Designing a minibinder against a WXG100 protein

The target is a WXG100 family type VII secretion target from an unclassified Nocardioides, and the sequence used may be one domain of it.

Target sequence: MNIRIDPARITSGADAIASRAADMAVRRLAIERSVDSLLTGWRGDAAAAFEAQWQEWRADADRVIDGLAASTDALRCARDDLSSGDVSVGETQDRIRGRLG

Starting binder, 78 residues: MSEEDIEKVAKLLGIDKEEAKEILKELEKEGLLPKSDDELDWAVAVLEQSRKILENSKDEEKVEKAFELVERIPKALA

Co-folded model of the target and the binder:
């Protein structure tokens, strides 16, 4: 028995994740500009502590954004595989859950 | 946690008291409560809390909250 998956729903989901990743990337850059401006005029122990935590936050934010991009790629690859042949829905769901989970 | 601390966080971030209480509770749980009333020390603590949320959670709502917290800090200190 072949179960047909709706590629349009997969495309829609991938596009939504990509849109979120783009939004987060724009916000991350805007935050960086604001923080850089703040730190330029700021001295002392609190400024050093803030900068240290900001560097870690920046790395973690980039990791999240990269993860969303990877999820987008996984969904699009799964859609393309399903379009070219008979692919289990369960296998596709597991791959998506693993990347998002 | 004290009402004064709740009001301090709410004022710093421009958020309501319920949200400030949640943030303060998490700061206390993580051992991040500042030892001073200095607004900058509290900004550092909130930034560190946001980082921990981002590091430890894949939940869309929590990630969104982490970004919102950091966006509010420069506005509050500007």
């Amino acid at each position: 028995m072949n179960i047909r998956i709706d590629p349009a729903r997969i495309t829609s989901g991938a596009d939504a994740i990509a849109s979120r990743a783009a939004d987060m990337a724009v916000r991350r850059l805007a935050i960086e500009r604001s923080v850089d401006s703040l730190l330029t005029g700021w001295r002392g122990d609190a400024a050093a502590a803030f900068e240290a935590q900001w560097q870690e936050w920046r790395a973690d934010a980039d990791r999240v954004i990269d993860g969303l991009a990877a999820s987008t790629d996984a969904l699009r690859c799964a859609r393309d595989d399903l379009s070219s042949g008979d692919v289990s829905v369960g296998e596709t769901q597991d791959r998506i859950r693993g990347r998002l989970g | 946690m004290s009402e004064e601390d709740i009001e301090k966080v709410a004022k710093l971030l421009g958020i309501d008291k319920e949200e400030a209480k949640e943030i303060l509770k998490e700061l206390e749980k993580e051992g991040l409560l500042p030892k001073s009333d200095d607004e900058l020390d509290w900004a550092v603590a909130v930034l560190e809390q946001s980082r921990k949320i981002l590091e430890n959670s894949k939940d869309e709502e929590k990630v969104e909250k982490a970004f919102e917290l950091v966006e509010r800090i420069p506005k509050a200190l500007a």

The site is mostly helical. On the target, one stretch runs from Arg20 to Leu38, a loop carries Trp42, and another stretch runs from Ala46 to Ile65. The binder meets this surface with its helices 3 and 4.

All structures and outcomes here are computed predictions, untested by experiment. Every edit is in the binder, and each variant is compared with the current lead, which begins as the starting design.

1. Problem: What does V70M+A78Q, in helix 4 and at the chain's end, do to the starting design? Solution: It ranks better and becomes the current lead. Met70 keeps valine's contacts with the target's Ile31 and Trp57 and also reaches Phe50 and Trp54, as a longer, flexible nonpolar chain can. Gln78 grazes the target's Ser34, where alanine had no steady partner. Either edit could be responsible.

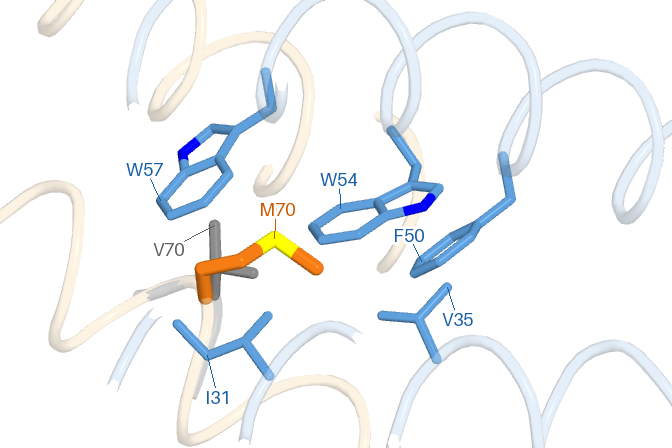
V70M beside the target's Ile31, Phe50, Trp54 and Trp57, with the old side chain gray, the new one orange and target residues blue. In every panel, a dashed line is a polar contact in that particular model; some don't hold up in repeat predictions, and the text doesn't count them.

2. Problem: How does L40H+S50A, both in helix 3, fare? Solution: Predicted affinity rises, and both edits join the current lead. His40 stays against the target's Trp42 but leaves Ala46, which the binder's Val44 picks up. Ala50 gives up serine's hydrogen bond to the target's Trp57. The binder's Leu47 also loses Trp57, and Met70 loses Phe50. These contacts do not explain the gain, though alanine's preference for helices may contribute.

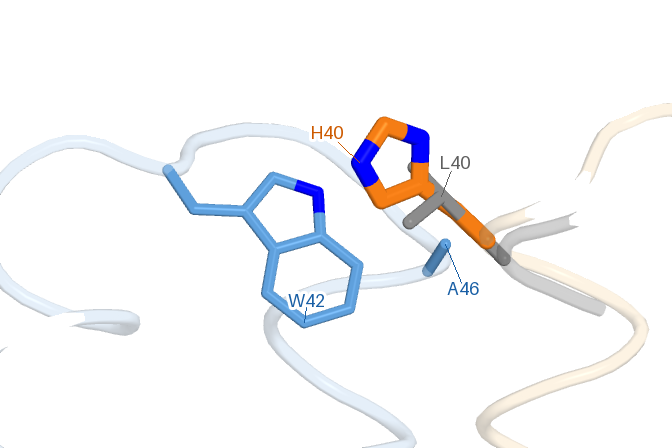
L40H with the target's Trp42 and Ala46.

3. Problem: What follows from L47M+R51Y, a turn apart in helix 3? Solution: Computed binding goes down sharply. Met47 touches the same target residues as leucine: Phe50, Gln53 and Trp54. Tyr51 still lies against the target's Glu56 and Trp57, but only rests on Gln53 where arginine made a hydrogen bond. Losing that bond, and a positive charge near acidic Glu56, is a plausible cost.

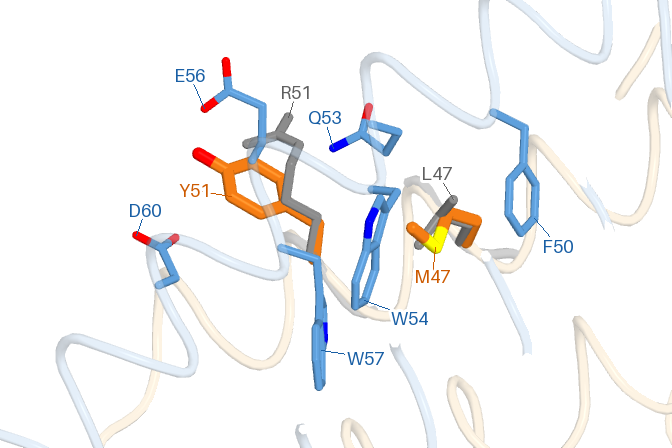
L47M+R51Y with the target's Phe50, Gln53, Trp54, Glu56 and Trp57.

4. Problem: And if the tyrosine is paired with a helix 4 edit, as R51Y+V63I? Solution: This variant ranks far worse. Ile63 settles against the target's Val64, whereas valine only brushed Arg20, Met24 and Val64. Tyr51 again lacks the hydrogen bond to the target's Gln53. Two large losses sharing R51Y point toward that edit, although it is never tested alone.

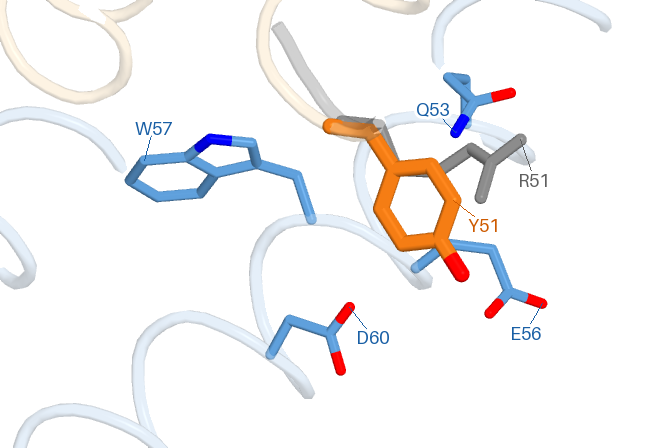
R51Y with the target's Gln53, Glu56, Trp57 and Asp60.

5. Problem: V44A+E71D shortens a side chain on each interface helix; what happens? Solution: Predicted affinity falls steeply. Val44 covers the target's Ala46, Ala49 and Phe50, while alanine holds none of them steadily. Asp71, one carbon shorter than glutamate, loses the salt bridge to the target's Arg27 and hardly reaches Ile31. A new hydrogen bond from the binder's Glu48 to Gln53 apparently cannot compensate.

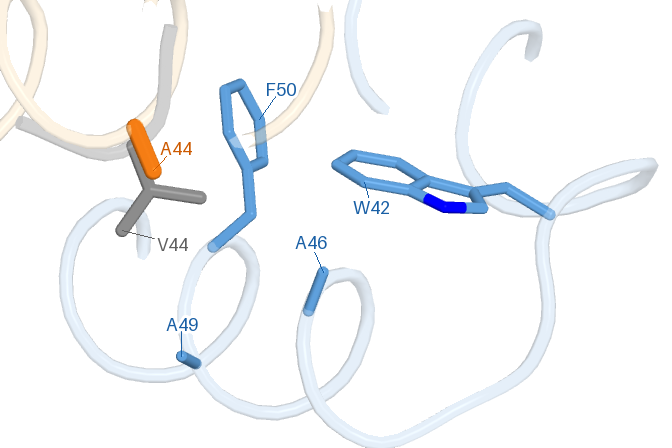
V44A with the target's Ala46, Ala49 and Phe50.

6. Problem: What comes of enlarging one residue and shrinking another with L47Y+M70A? Solution: Predicted affinity is about unchanged, so the current lead stays. Tyr47 keeps leucine's partners and adds the target's Trp57. Ala70 retains the target's Ile31 and Trp57 but loses Trp54, and the backbone of the binder's Ala66 hydrogen-bonds to Trp57. The edits may offset each other, or each may matter little.

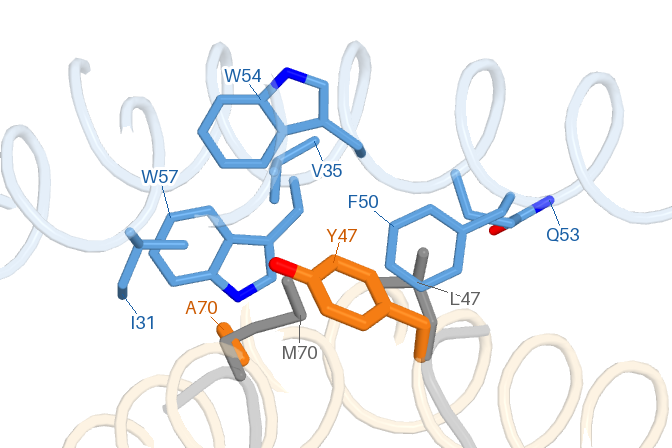
L47Y+M70A with the target's Ile31, Phe50, Gln53, Trp54 and Trp57.

7. Problem: How does E48D+Q78M, in helix 3 and at the last residue, compare? Solution: It is computed to be unfavorable. Asp48 touches the target's Gln53 just as glutamate does, and Met78 rests on Ser34 and Leu38, where glutamine only grazed Ser34. The contacts leave the loss unexplained; aspartate's poorer fit in helices is one possibility.

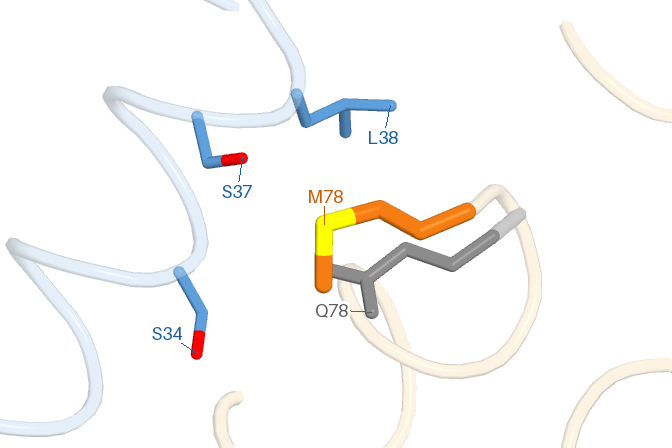
Q78M with the target's Ser34, Ser37 and Leu38.

8. Problem: What is the effect of V44G+F67I, one edit on each interface helix? Solution: Computed binding goes down. Gly44 trades valine's nonpolar contacts for a backbone hydrogen bond to the target's Gln53, while the binder's Arg51 loses its own bond to that residue. Ile67 keeps the target's Met24, Arg27 and Trp57 but misses Arg28 and Ala61, which the phenyl ring reaches. Lost packing at either position, or glycine's loosening of the helix, could be the cause.

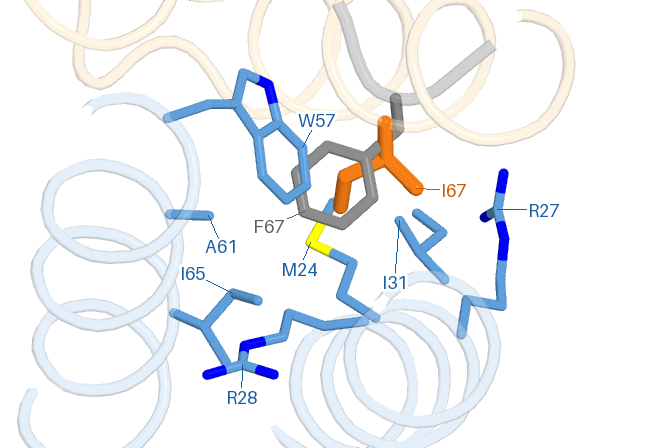
F67I with the target's Met24, Arg27, Arg28, Trp57 and Ala61.

9. Problem: Where does E48N+L54W, both in helix 3, leave the design? Solution: It ranks much worse. Asn48 still meets the target's Gln53, and Trp54 of the binder has leucine's partners, the target's Trp57, Asp60 and Ala61. A few contacts even appear elsewhere, so lost contact is no explanation. The bulky indole may fit poorly, or asparagine may weaken the helix.

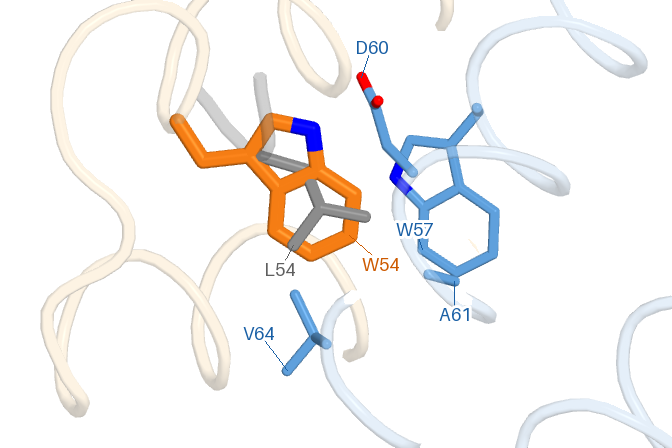
L54W with the target's Trp57, Asp60, Ala61 and Val64.

10. Problem: What happens with L47F+F67R, which adds a ring to helix 3 and a charge to helix 4? Solution: Predicted affinity is far lower. The binder cannot be placed with confidence, so no new contacts can be read. Arginine would bring positive charge beside the target's Arg27 and Arg28, in a spot phenylalanine fills with a nonpolar ring. That seems the likelier culprit, since variant 6 accommodates an aromatic residue at 47.

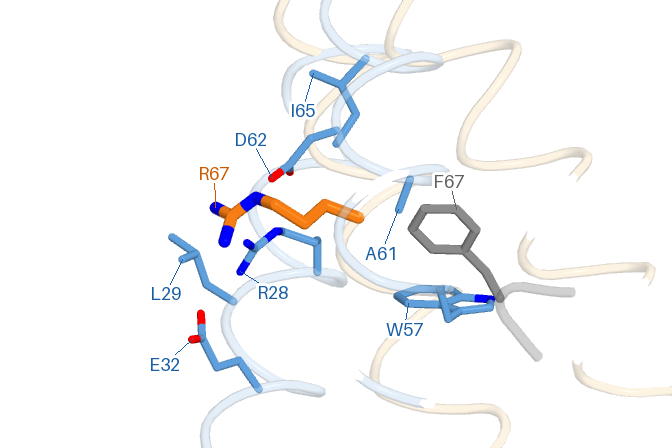
F67R, with the variant laid onto the earlier design's pose, near the target's Arg28, Trp57, Ala61 and Ile65.

11. Problem: How does replacing two helix 3 leucines, L47V+L54F, turn out? Solution: The pair is computed to be strongly unfavorable. The shorter Val47 keeps the target's Phe50 and Gln53 but loses Trp54. Phe54 keeps leucine's partners and adds the target's Val64. Both aromatic replacements at binder position 54 come with large losses, suggesting that leucine fits better, though each has a companion edit.

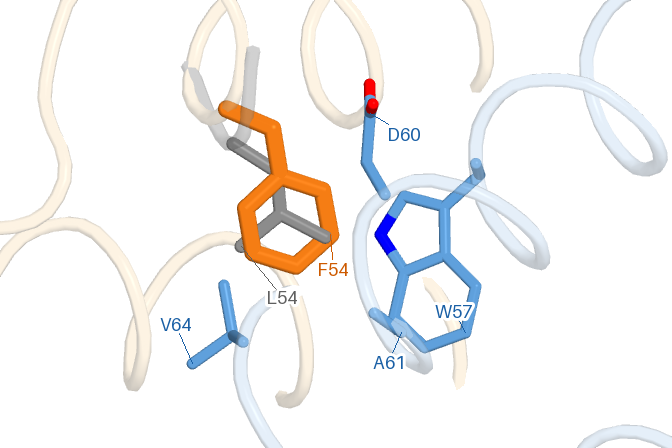
L54F with the target's Trp57, Asp60, Ala61 and Val64.

12. Problem: What does removing two negative charges from helix 4 with E60Q+E68Q do? Solution: The ranking hardly moves, and the current lead is kept. Gln60 hydrogen-bonds to the target's Arg20, which glutamate was simply resting against, and the binder's Glu64 gains a salt bridge to Arg20. Position 68 only skims the target's Arg27 either way. These two charges appear dispensable, perhaps because other glutamates serve the arginines.

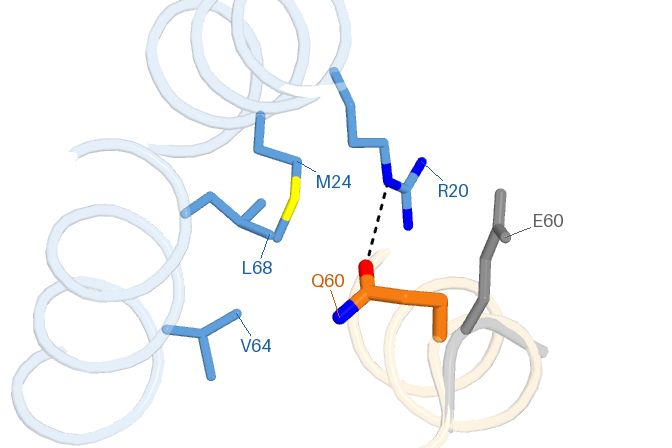
E60Q with the target's Arg20, Met24 and Val64.

13. Problem: What results from M70A+P74V, a turn apart in helix 4? Solution: Computed binding goes up, and this becomes the current lead. Ala70 again keeps the target's Ile31 and Trp57 and gives up Trp54, while Val74 touches Ser34 as proline did. The binder's Leu47 regains Trp57 and Val63 meets Met24 and Val64, though Val44 leaves Ala46. Replacing proline restores a backbone hydrogen-bond donor and may let the helix sit better. M70A also appears in the neutral variant 6, which hints at P74V without isolating it.

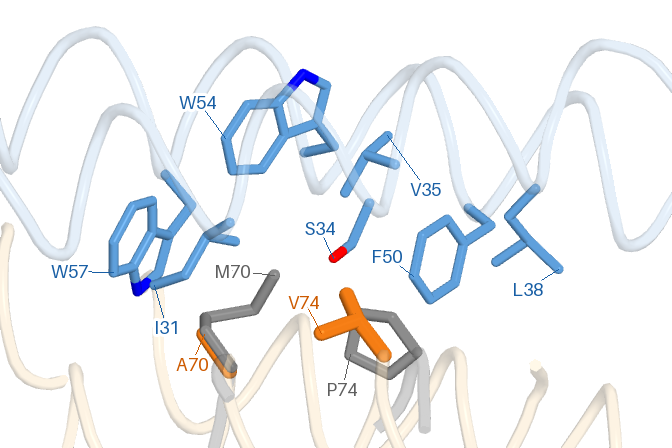
M70A+P74V with the target's Ile31, Ser34, Trp54 and Trp57.

14. Problem: How does H40W+E64D, in helices 3 and 4, perform? Solution: Predicted affinity is lower. Trp40 adds the target's Ala46 and Phe50 to histidine's contact with Trp42, and Asp64 preserves the salt bridge to Arg27. The binder's Arg51 gains a salt bridge to Asp60, but its Leu77 loses Trp42. The large ring may displace that leucine, though the contacts give no clear answer.

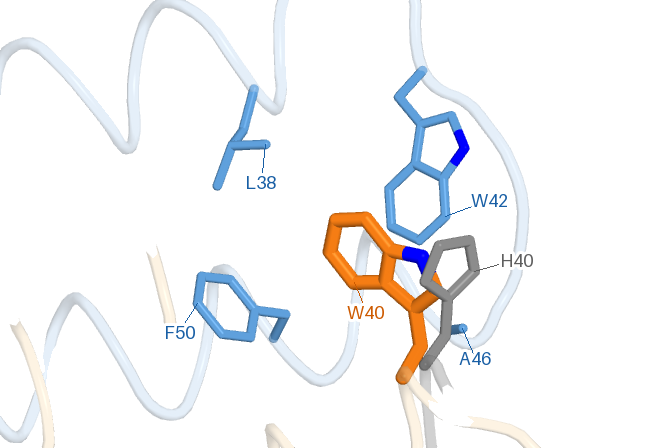
H40W with the target's Leu38, Trp42, Ala46 and Phe50.

15. Problem: What does E48S+R51F, which removes two charges from helix 3, produce? Solution: It ranks far below the current lead. No reliable binding arrangement emerges. In the current lead, both residues touch the target's Gln53, and phenylalanine cannot supply arginine's hydrogen bond. The result agrees with both R51Y variants, although Ser48 may share the blame.

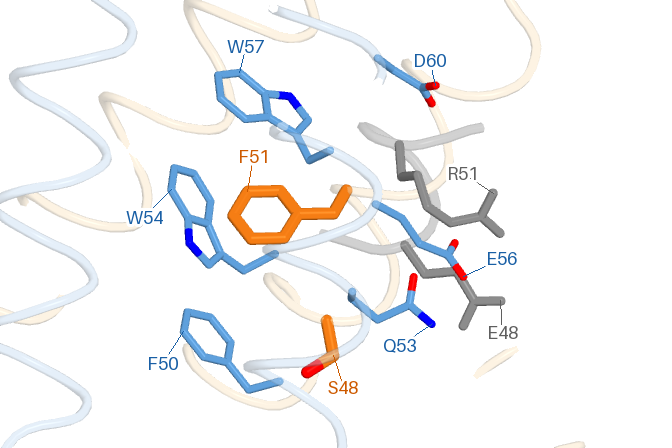
E48S+R51F with the target's Gln53, Glu56, Trp57 and Asp60.

16. Problem: What is the outcome of F67L+E71D, both in helix 4? Solution: Predicted affinity falls by a wide margin. Leu67 keeps most of the ring's partners but loses the target's Ala61. Asp71 still touches Ile31 but again loses the salt bridge to Arg27. The binder's Ala66 also loses its backbone bond to Trp57, while Glu60 gains a salt bridge to Arg20. Variant 8 shrinks both 44 and 67 at a smaller cost than either E71D variant, which suggests that glutamate's reach matters.

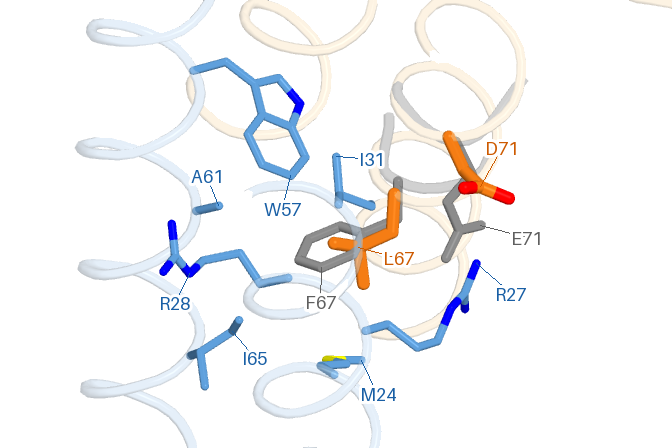
F67L+E71D with the target's Met24, Arg27, Ile31, Trp57 and Ala61.

The best design overall is variant 13, which differs from the start by L40H+S50A+V70A+P74V+A78Q. It ranks far better than the starting design, and its interface is predicted with confidence.

Final sequence: MSEEDIEKVAKLLGIDKEEAKEILKELEKEGLLPKSDDEHDWAVAVLEQARKILENSKDEEKVEKAFELAERIVKALQ

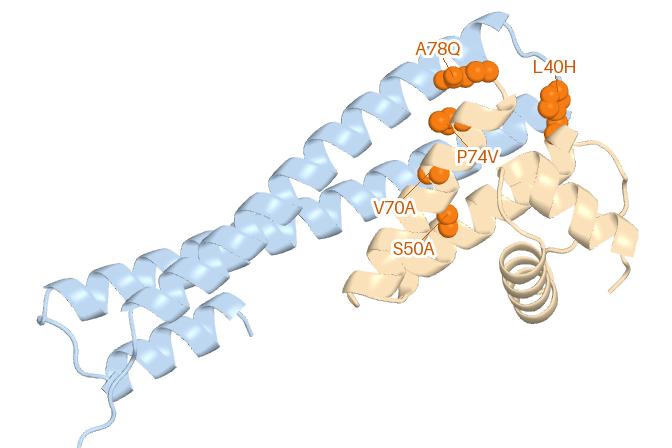
The whole final complex, with the target pale blue, the binder pale orange and side chains that differ from the start as orange spheres.

The predictions favor a binder with a nonpolar face around the target's Phe50, Trp54 and Trp57, edged by long charged side chains. On binder helix 3, that means valine at 44 against Ala49 and Phe50, leucine at 47 among the aromatic rings, and leucine at 54 over Trp57 and Ala61. Arginine at 51 hydrogen-bonds to the target's Gln53, with glutamate at 48 alongside. Histidine at 40 and alanine at 50 are favored as a pair.

On binder helix 4, the predictions favor phenylalanine at 67, spanning the target's Met24 to Ala61 patch, and glutamates at 64 and 71 for Arg27. Alanine suffices at 70 alongside valine at 74. Ile73 and Leu77 cover the target's Phe50, Leu38 and Trp42, and Gln78 hydrogen-bonds to Ser34.

Since all edits come in pairs, the cautions are inferences. The predictions disfavor aromatic rings at binder positions 51 and 54, shorter side chains at 44, 48 and 71, and a smaller or positively charged residue at 67. Added contacts alone are a poor guide, because several variants gain them and still rank worse.